User: This stretch of the target is a mixed surface: greasy patches, charged side chains scattered around them, and strands whose backbones can pair with a partner. A binder has to cover the grease without burying charges that lack a partner. Which side chains manage that here? The target is the fluoroquinolones export ATP-binding protein from Clostridium innocuum, possibly one domain of it, and the binder is an 89-residue minibinder.

Target: MKIKDLSTGMKVRVELIRALLHEPEILFLDEPTRGLDPVTLRKVHNLILSLREKGMTIFLTTHNMQEASMLCDRIALLNEGSIQLTGSPENICLEYINNPEYRVVLKNGENMVFTNNNVLLSKLIAEDKILTIHTNEPTLEDVFISITGRQLV
Starting binder: MRLKYSPDFKLPYTKSEGRAILELIKEVIEDAEERNRNNPKRRRVILMVIIPDSEASDSDRKRLSLTEDEDGDATSEEIIELFERAFEQ

Predicted structure:
């Protein structure tokens, strides 16, 4: 089998294995999982994570926000030729919470959503009527869509 | 200081995207050098992500390739110059 007959996923994996053999201090990856099936994508992610654990600096481009959240310590959001935001995925998402919502499930099974501080929510807490309460943290995808107005595929 | 690197930039970008990517590459290289100076033992990697934003026409994009067949060993300035030439072409 000639190398030109390898699938896109096999070619990416070969390039990552080459990186392991050369032991670079900096690895540049340009959309490394673009167009991969889910099984191959997971294998590539595991290889990238193993390189990261070995102390390699990795510069990666992607438009897959879940991938960026999982792999990256720092991101930069590029839109229309300029950098809109930089930071860790966690910090970027936290800074985008402008109107926090509290999704509450009551012990009687009712679901309620509160925005901002609310006297009724305080009363439900005091009366021990709450089964669960969760805040709405945006995903990195939510932030991207909000800034650019575009859906990611 | 000399850095071992493995480039793989083959997707098309606009000139403005390339300039933004270049600035991020400079930041990543500077971060790597600072960690090498402050912690000479190898340590956990900080990843930098660029999220391409544009579906600009194909005529506005250039396919970029830094090196065909060779991983490199170069100074930070030499790596930056390699990317500068590739993105500005």

Advisor: One caution applies throughout: the structures and the binding outcomes here are all computed, and nothing has been measured. The starting binder is the first reference, and a candidate replaces it only if it is predicted to bind better.

User: Determine whether binding rises after p.Phe9Thr, p.Lys10Arg, p.Leu24Val and p.Asp71Leu. The first two sit on the binder's second strand, the third on its first helix and the fourth in a loop.

Advisor: No, predicted binding falls, and by a lot. In the reference, the binder's Phe9 packs against the target's Asp30, Leu24 covers Phe59, Ala76 and Ile83, and Asp71 forms a salt bridge with Arg18. Lys10 contributes a backbone hydrogen bond to Asp30. The model finds no reliable placement for the candidate, so its new contacts can't be read. Lost greasy surface and a lost charge pair may both contribute, but four substitutions together can't be separated.

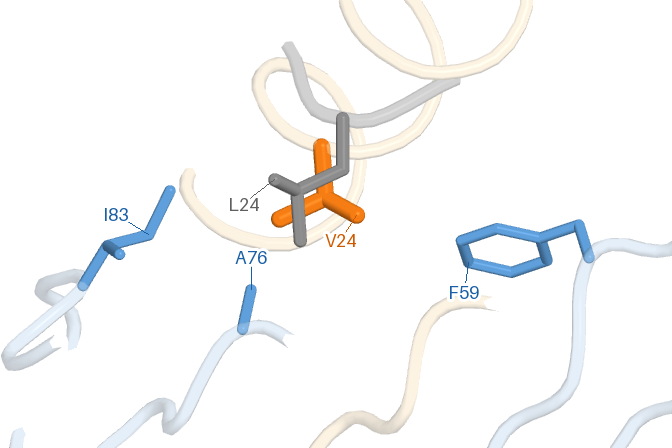
Close-up of p.Leu24Val near the target's Phe59, Ala76 and Ile83, with the old side chain gray, the new one orange and the target's residues blue. Dashes in these pictures mark polar contacts in a single prediction; the description keeps to bonds found in a majority of the models.

User: Does the p.Glu55Gly variant, changed in a binder loop, still hold onto the target as well as before?

Advisor: Yes, just as well, by prediction. Glu55 only grazes the target's Arg150, and Gly55 has no lasting contact. Elsewhere, the binder's Arg44 gains contacts with Arg52 and Glu53, while Val45, Leu47 and Met48 each lose one. The likely reason for the flat result is that Glu55 was doing little here. The reference stays as it was.

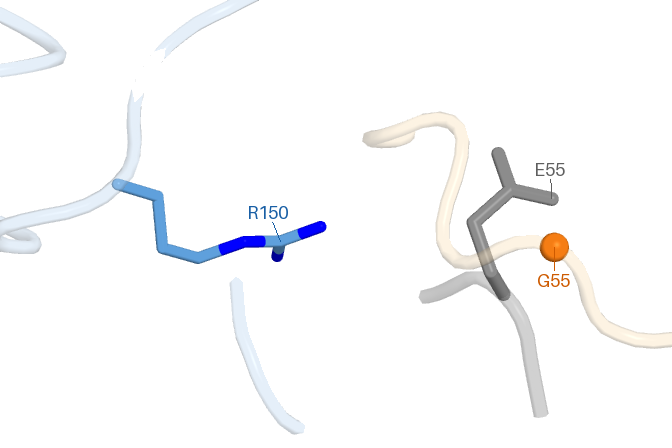
Close-up of p.Glu55Gly beside the target's Arg150.

User: Hypothetically, would p.Leu3Gln on the first strand, together with p.Arg35Lys on the first helix, make this binder worse at binding the target or better?

Advisor: Much worse, according to the prediction. Leu3 lightly touches the target's Ile26, and Arg35 hydrogen-bonds to Thr57. With both changed, no dependable pose emerges. Glutamine puts a polar group beside greasy Ile26, which may hurt, but this pair alone doesn't say which substitution is responsible.

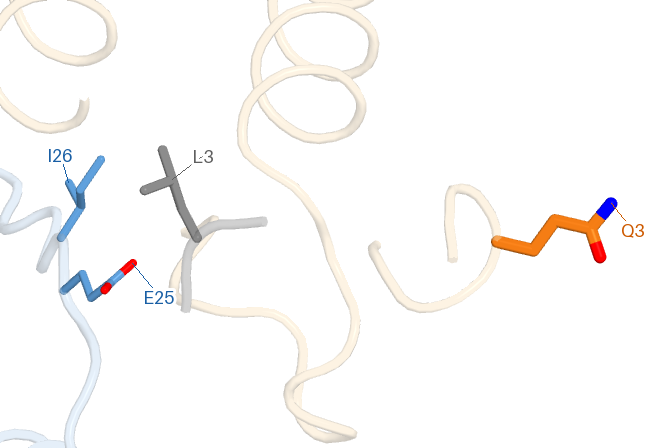
Close-up of p.Leu3Gln, laid onto the earlier design's pose, near the target's Glu25 and Ile26.

User: Then take one half of that pair. Determine whether binding rises after p.Arg35Lys alone.

Advisor: No, it is predicted to stay flat. Lys35 gives up the hydrogen bond to the target's Thr57 but makes one to the backbone of Gly55. Lysine keeps the positive charge and the reach, which probably explains the tolerance. This also shifts suspicion for the previous collapse onto Gln3. The reference is still the starting binder.

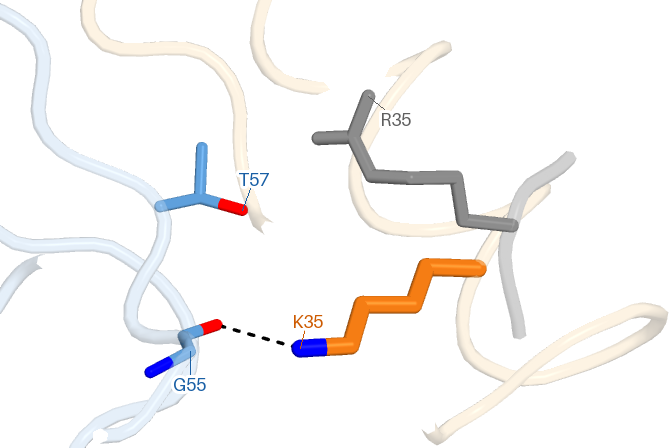
Close-up of p.Arg35Lys near the target's Gly55 and Thr57.

User: Does the p.Arg2Leu variant, near the start of the first strand, still hold onto the target as well as before?

Advisor: No, it is expected to hold on less well. Arg2 lightly touches the target's Glu25; Leu2 brushes Pro24, Glu25 and Ile26. The pose also shifts, and the binder's Ser6 loses its backbone pairing with Phe28. A plausible reason is charge: arginine suits acidic Glu25, and leucine can't replace that attraction.

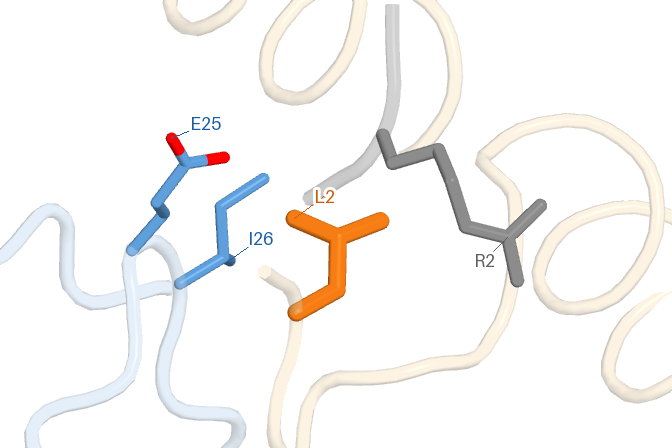
Close-up of p.Arg2Leu, with the old binder laid onto the new pose, near the target's Glu25 and Ile26.

User: Hypothetically, would p.Glu17Asn on the first helix make this binder worse at binding the target or better?

Advisor: Neither, by prediction. Glu17 packs on the target's Leu78, whereas Asn17 only skims Leu78 and Gly81. The pose moves, and Leu11 and Tyr13 both lose hydrogen bonds to Asp30, while Val45 gains backbone pairing with Ile58. The contacts don't explain why these changes cancel out. The reference is unchanged.

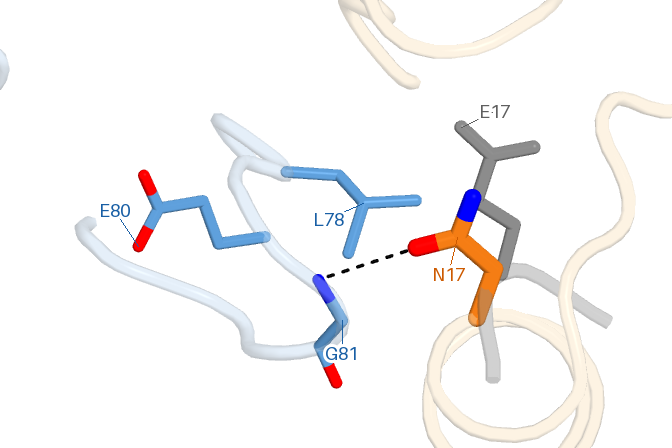
Close-up of p.Glu17Asn near the target's Leu78, Glu80 and Gly81.

User: Determine whether binding rises after p.Phe9Asp, a single substitution on the second strand.

Advisor: No, it falls heavily in the prediction. Phe9 packs against the target's Asp30, and with Asp9 the model can't settle on a pose. The probable reason is simple: the substitution removes a large greasy ring and puts a negative charge near another negative charge.

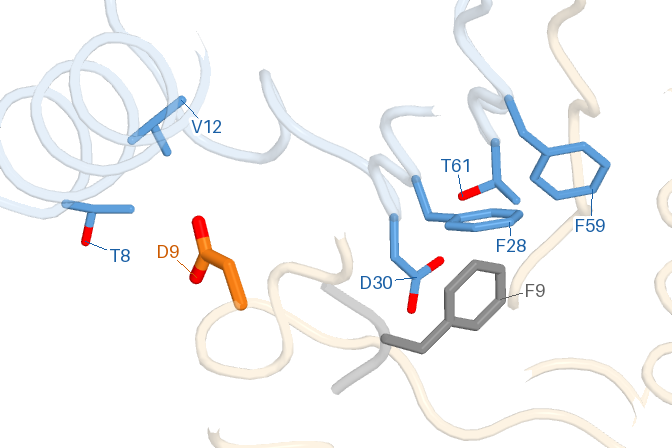
Close-up of p.Phe9Asp, laid onto the earlier design's pose, near the target's Thr8, Val12, Phe28, Asp30, Phe59 and Thr61.

User: Does the p.Leu24Phe variant, on the first helix, still hold onto the target as well as before? It stays greasy but grows.

Advisor: No, the model expects weaker binding. Leu24 packs on the target's Phe59, Ala76 and Ile83. Phe24 keeps the last two but trades Phe59 for Arg74. Ser6 also loses its backbone pairing with Phe28. The larger ring may simply be too big for the space leucine fills.

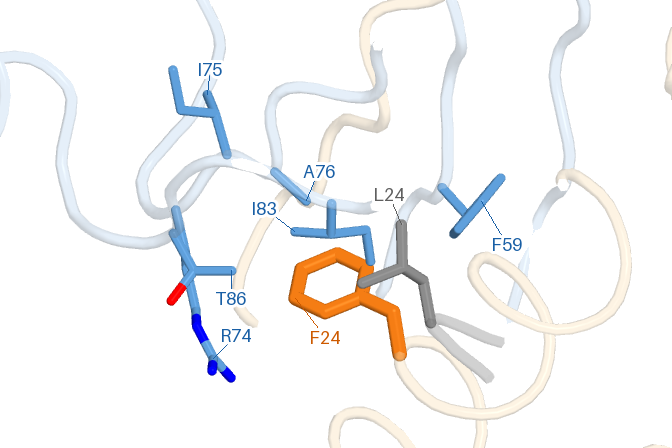
Close-up of p.Leu24Phe near the target's Phe59, Arg74, Ile75, Ala76, Ile83 and Thr86.

User: Hypothetically, would p.Lys4Met with p.Tyr5Ile, neighbors on the first strand, make this binder worse at binding the target or better?

Advisor: Better, by prediction, so both substitutions carry into a new reference. Lys4 packs on the target's Pro24; Met4 keeps that contact and adds Ala19 and Leu27, with backbone pairing to both Ile26 and Phe28. Ile5 still packs on Phe28, as Tyr5 did. Tyr13 loses its hydrogen bond to Asp30. Methionine's uncharged, flexible chain probably suits this greasy patch, though the two substitutions weren't separated.

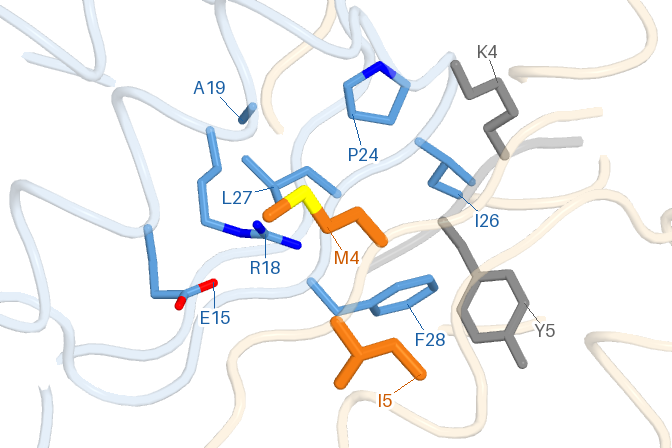
Close-up of p.Lys4Met and p.Tyr5Ile, with the old binder laid onto the new pose, near the target's Glu15, Arg18, Ala19, Pro24, Ile26, Leu27 and Phe28.

User: On that new reference, determine whether binding rises after p.Ala32Tyr on the first helix and p.Phe83Arg on the second.

Advisor: No, predicted binding drops sharply. Ala32 packs on the target's Thr57; Tyr32 instead packs on Glu25 and Ile26 and hydrogen-bonds to Glu25. Phe83 packs on Phe28, but Arg83 has no lasting contact. Replacing a greasy ring with a charge beside Phe28 may be costly, though Tyr32's bulk could matter too.

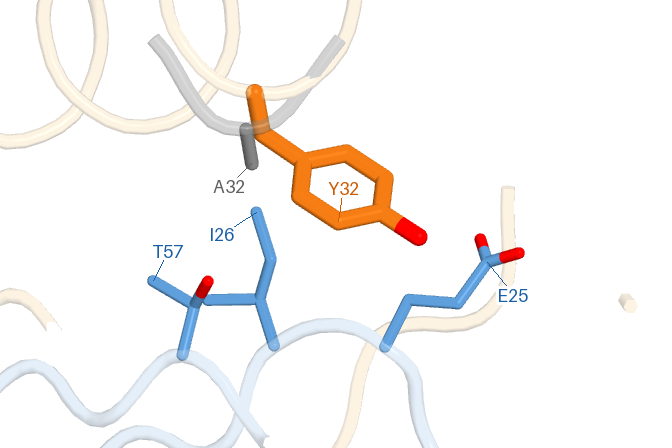
Close-up of p.Ala32Tyr near the target's Glu25, Ile26 and Thr57.

User: Does the p.Arg44Gln variant, in the loop before the third strand, still hold onto the target as well as before?

Advisor: No, it is predicted to hold on less well. Arg44 lightly touches the target's Arg52, Glu53, Gly55 and Asp73. Gln44 is just as loosely placed, swapping Glu53 for Met56. Glutamine has no charge, so weaker attraction to the acidic residues nearby is a reasonable explanation. The reference keeps Arg44.

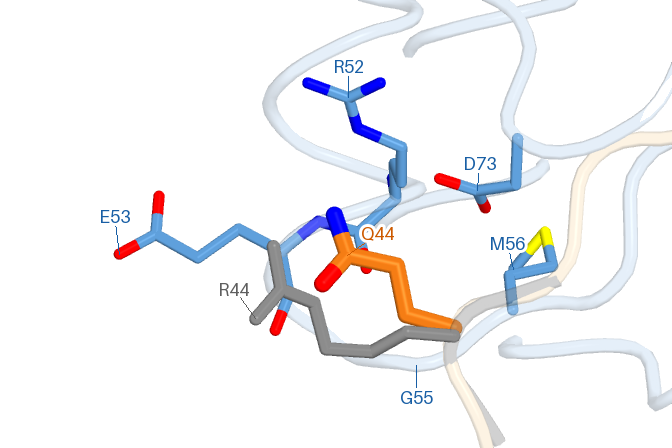
Close-up of p.Arg44Gln near the target's Arg52, Glu53, Gly55, Met56 and Asp73.

User: Hypothetically, would p.Asp73Val on the binder's fifth strand make it worse at binding the target or better?

Advisor: Better, the model predicts, and Val73 joins the reference. Asp73 had no lasting contact, while Val73 packs on the target's His22, as Met4 now does too. Arg2 loses two backbone hydrogen bonds, to Glu25 and Ile26. The gain probably reflects new nonpolar contact where a charge had been idle.

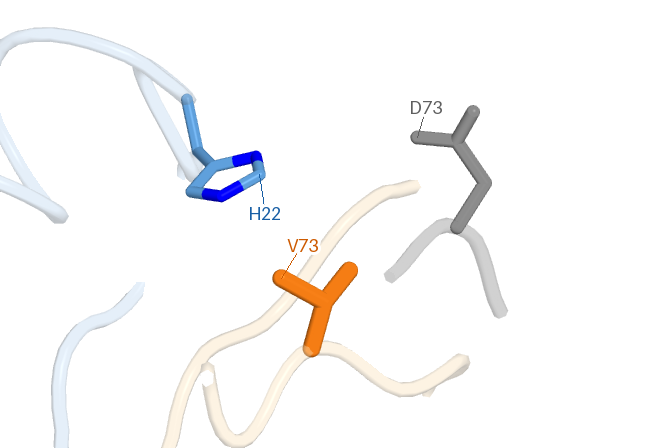
Close-up of p.Asp73Val, with the old binder laid onto the new pose, near the target's His22.

User: Determine whether binding rises after p.Met1Tyr, p.Asn36Lys, p.Val45Tyr and p.Ile46Ala: one at the chain start, one on the first helix, two on the third strand.

Advisor: No, it falls in the prediction. Tyr1 keeps Met1's contact with the target's Glu25 and adds Ile26. Lys36 turns a hydrogen bond with Glu25 into a salt bridge. Tyr45 trades Arg52 and Ile58 for Thr57 and Arg74, and positions 45 and 46 exchange backbone partners. Ala46 does pack on Cys72, but it offers less greasy surface than isoleucine, a possible cost. The four aren't separable.

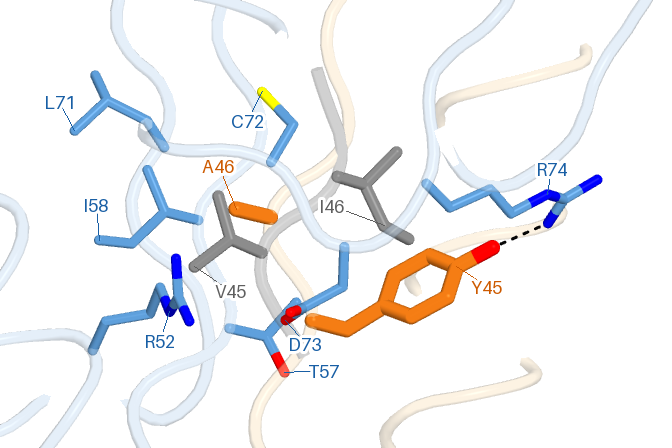
Close-up of p.Val45Tyr and p.Ile46Ala near the target's Arg52, Thr57, Ile58, Leu71, Cys72, Asp73 and Arg74.

User: Does the p.Leu24Arg, p.Ala32Asp variant, with two charges added to the first helix, still hold onto the target as well as before?

Advisor: No, it is predicted to hold on far less well. Leu24 packs on the target's Ala76 and Ile83. Arg24 touches Phe59 and Ala76 but lies close to Arg74, where like charges repel. Asp32 gives up packing on Ile26 for a hydrogen bond to Thr57. That repulsion is a likely contributor, but the shares can't be divided.

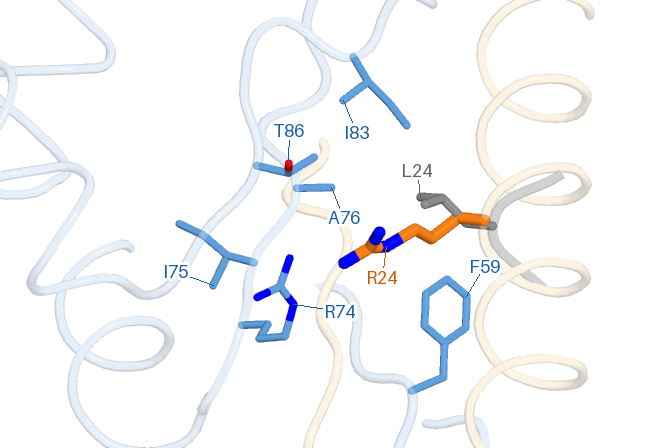
Close-up of p.Leu24Arg near the target's Phe59, Arg74, Ile75, Ala76, Ile83 and Thr86.

User: Hypothetically, would p.Arg2Lys, p.Leu3Val, p.Ala20Glu and p.Met48Gly make this binder worse at binding the target or better? They fall on the first strand (two), first helix and third strand.

Advisor: Better, by prediction, and all four are carried forward. Lys2 keeps its hydrogen bonds at the target's His22 and Glu25 and adds packing on His22 and Pro24. Val3 still covers Ile26 and Phe28. Glu20 keeps Ile83 and adds Ser82. Gly48 loses Met48's packing on Phe59, and its backbone pairs with Arg74 and Ala76 instead of Leu60 and Thr62. Lys2 and Val3 preserve charge and greasiness respectively, which may help, but no single substitution earns the credit.

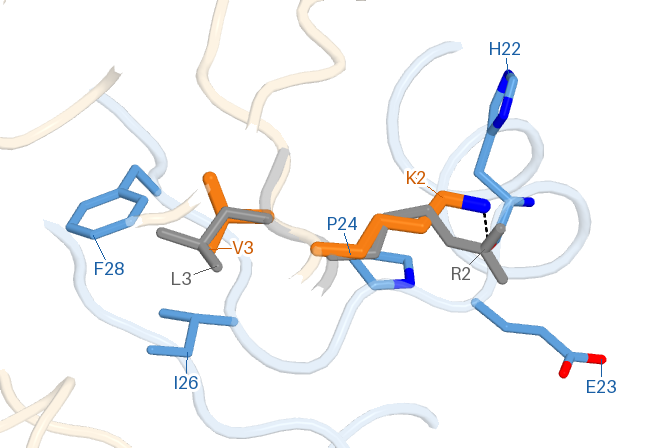
Close-up of p.Arg2Lys and p.Leu3Val near the target's His22, Glu23, Pro24, Ile26 and Phe28.

User: Determine whether binding rises after p.Val45Glu on the third strand and p.Asp71Pro in the loop.

Advisor: No, predicted binding falls. Glu45 keeps Val45's contacts with the target's Ile58 and Asp73 and gains a salt bridge with Arg74. Pro71, however, loses Asp71's salt bridge with Arg18 and its contacts with His22, keeping only a backbone hydrogen bond to Arg18. Losing that charge pair may outweigh the new one, though the substitutions came together.

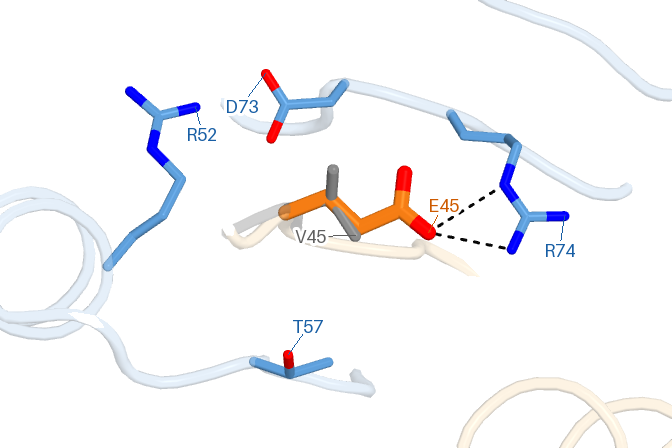
Close-up of p.Val45Glu near the target's Arg52, Thr57, Asp73 and Arg74.

User: Does the p.Phe9Tyr variant, on the second strand, still hold onto the target as well as before? It adds just one hydroxyl.

Advisor: No, it is predicted to hold on less well. Phe9 now packs on the target's Phe28, Leu29, Asp30 and Phe59; Tyr9 keeps all but Phe59. Arg44 also loses its salt bridge with Glu25. The added polar group probably fits poorly among greasy neighbors. Phe9 stays.

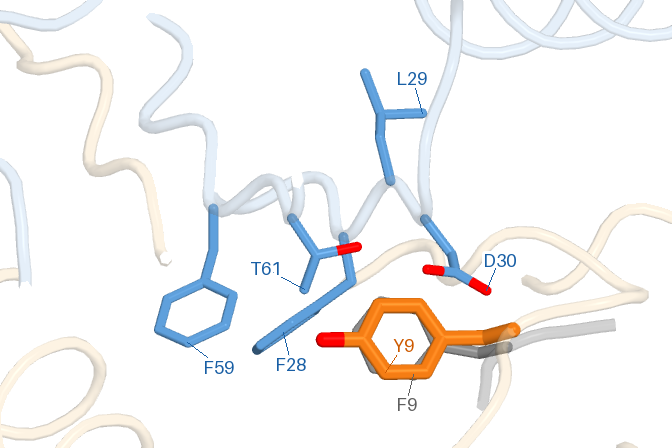
Close-up of p.Phe9Tyr near the target's Phe28, Leu29, Asp30, Phe59 and Thr61.

User: Which design stands as the best, then?

Advisor: The reference carrying p.Arg2Lys, p.Leu3Val, p.Lys4Met, p.Tyr5Ile, p.Ala20Glu, p.Met48Gly and p.Asp73Val. It is predicted to bind far better than the starting binder.

Best design: MKVMISPDFKLPYTKSEGREILELIKEVIEDAEERNRNNPKRRRVILGVIIPDSEASDSDRKRLSLTEDEDGVATSEEIIELFERAFEQ

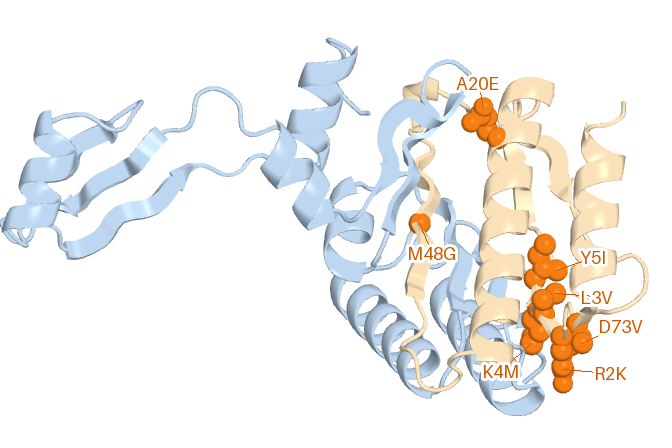
The whole final complex, with the target pale blue, the binder pale orange and the side chains that differ from the start shown as orange spheres.

User: So what does this target want from a binder?

Advisor: The predictions favor a greasy core with charges kept at its edges. Position 9 wants phenylalanine: aspartate and tyrosine each lose on their own, and threonine appears in a losing set. Position 24 favors leucine, since phenylalanine alone is worse, and valine and arginine both appear in failed combinations. On the first strand, nonpolar side chains suit positions 3, 4 and 5, facing the target's Ile26, Phe28 and the surface around Pro24, though methionine and isoleucine were only tested together. Valine at 73 has the clearest support of any gain, because it was tested alone against His22.

Charge pays where it has a partner. Position 2 favors a basic residue near Glu25, and position 44 favors arginine. Aspartate at 71 pairs with Arg18, and both sets that replaced it lose, though neither isolates it. The third strand should keep its backbone pairing; glycine is accepted at 48 within a winning set, but its own effect is unknown.

What to avoid is polarity or charge pushed into the greasy patches, arginine near Arg74, and the assumption that one new salt bridge guarantees a gain. Positions 17, 35 and 55 look more forgiving, at least for the single substitutions tried on the starting binder.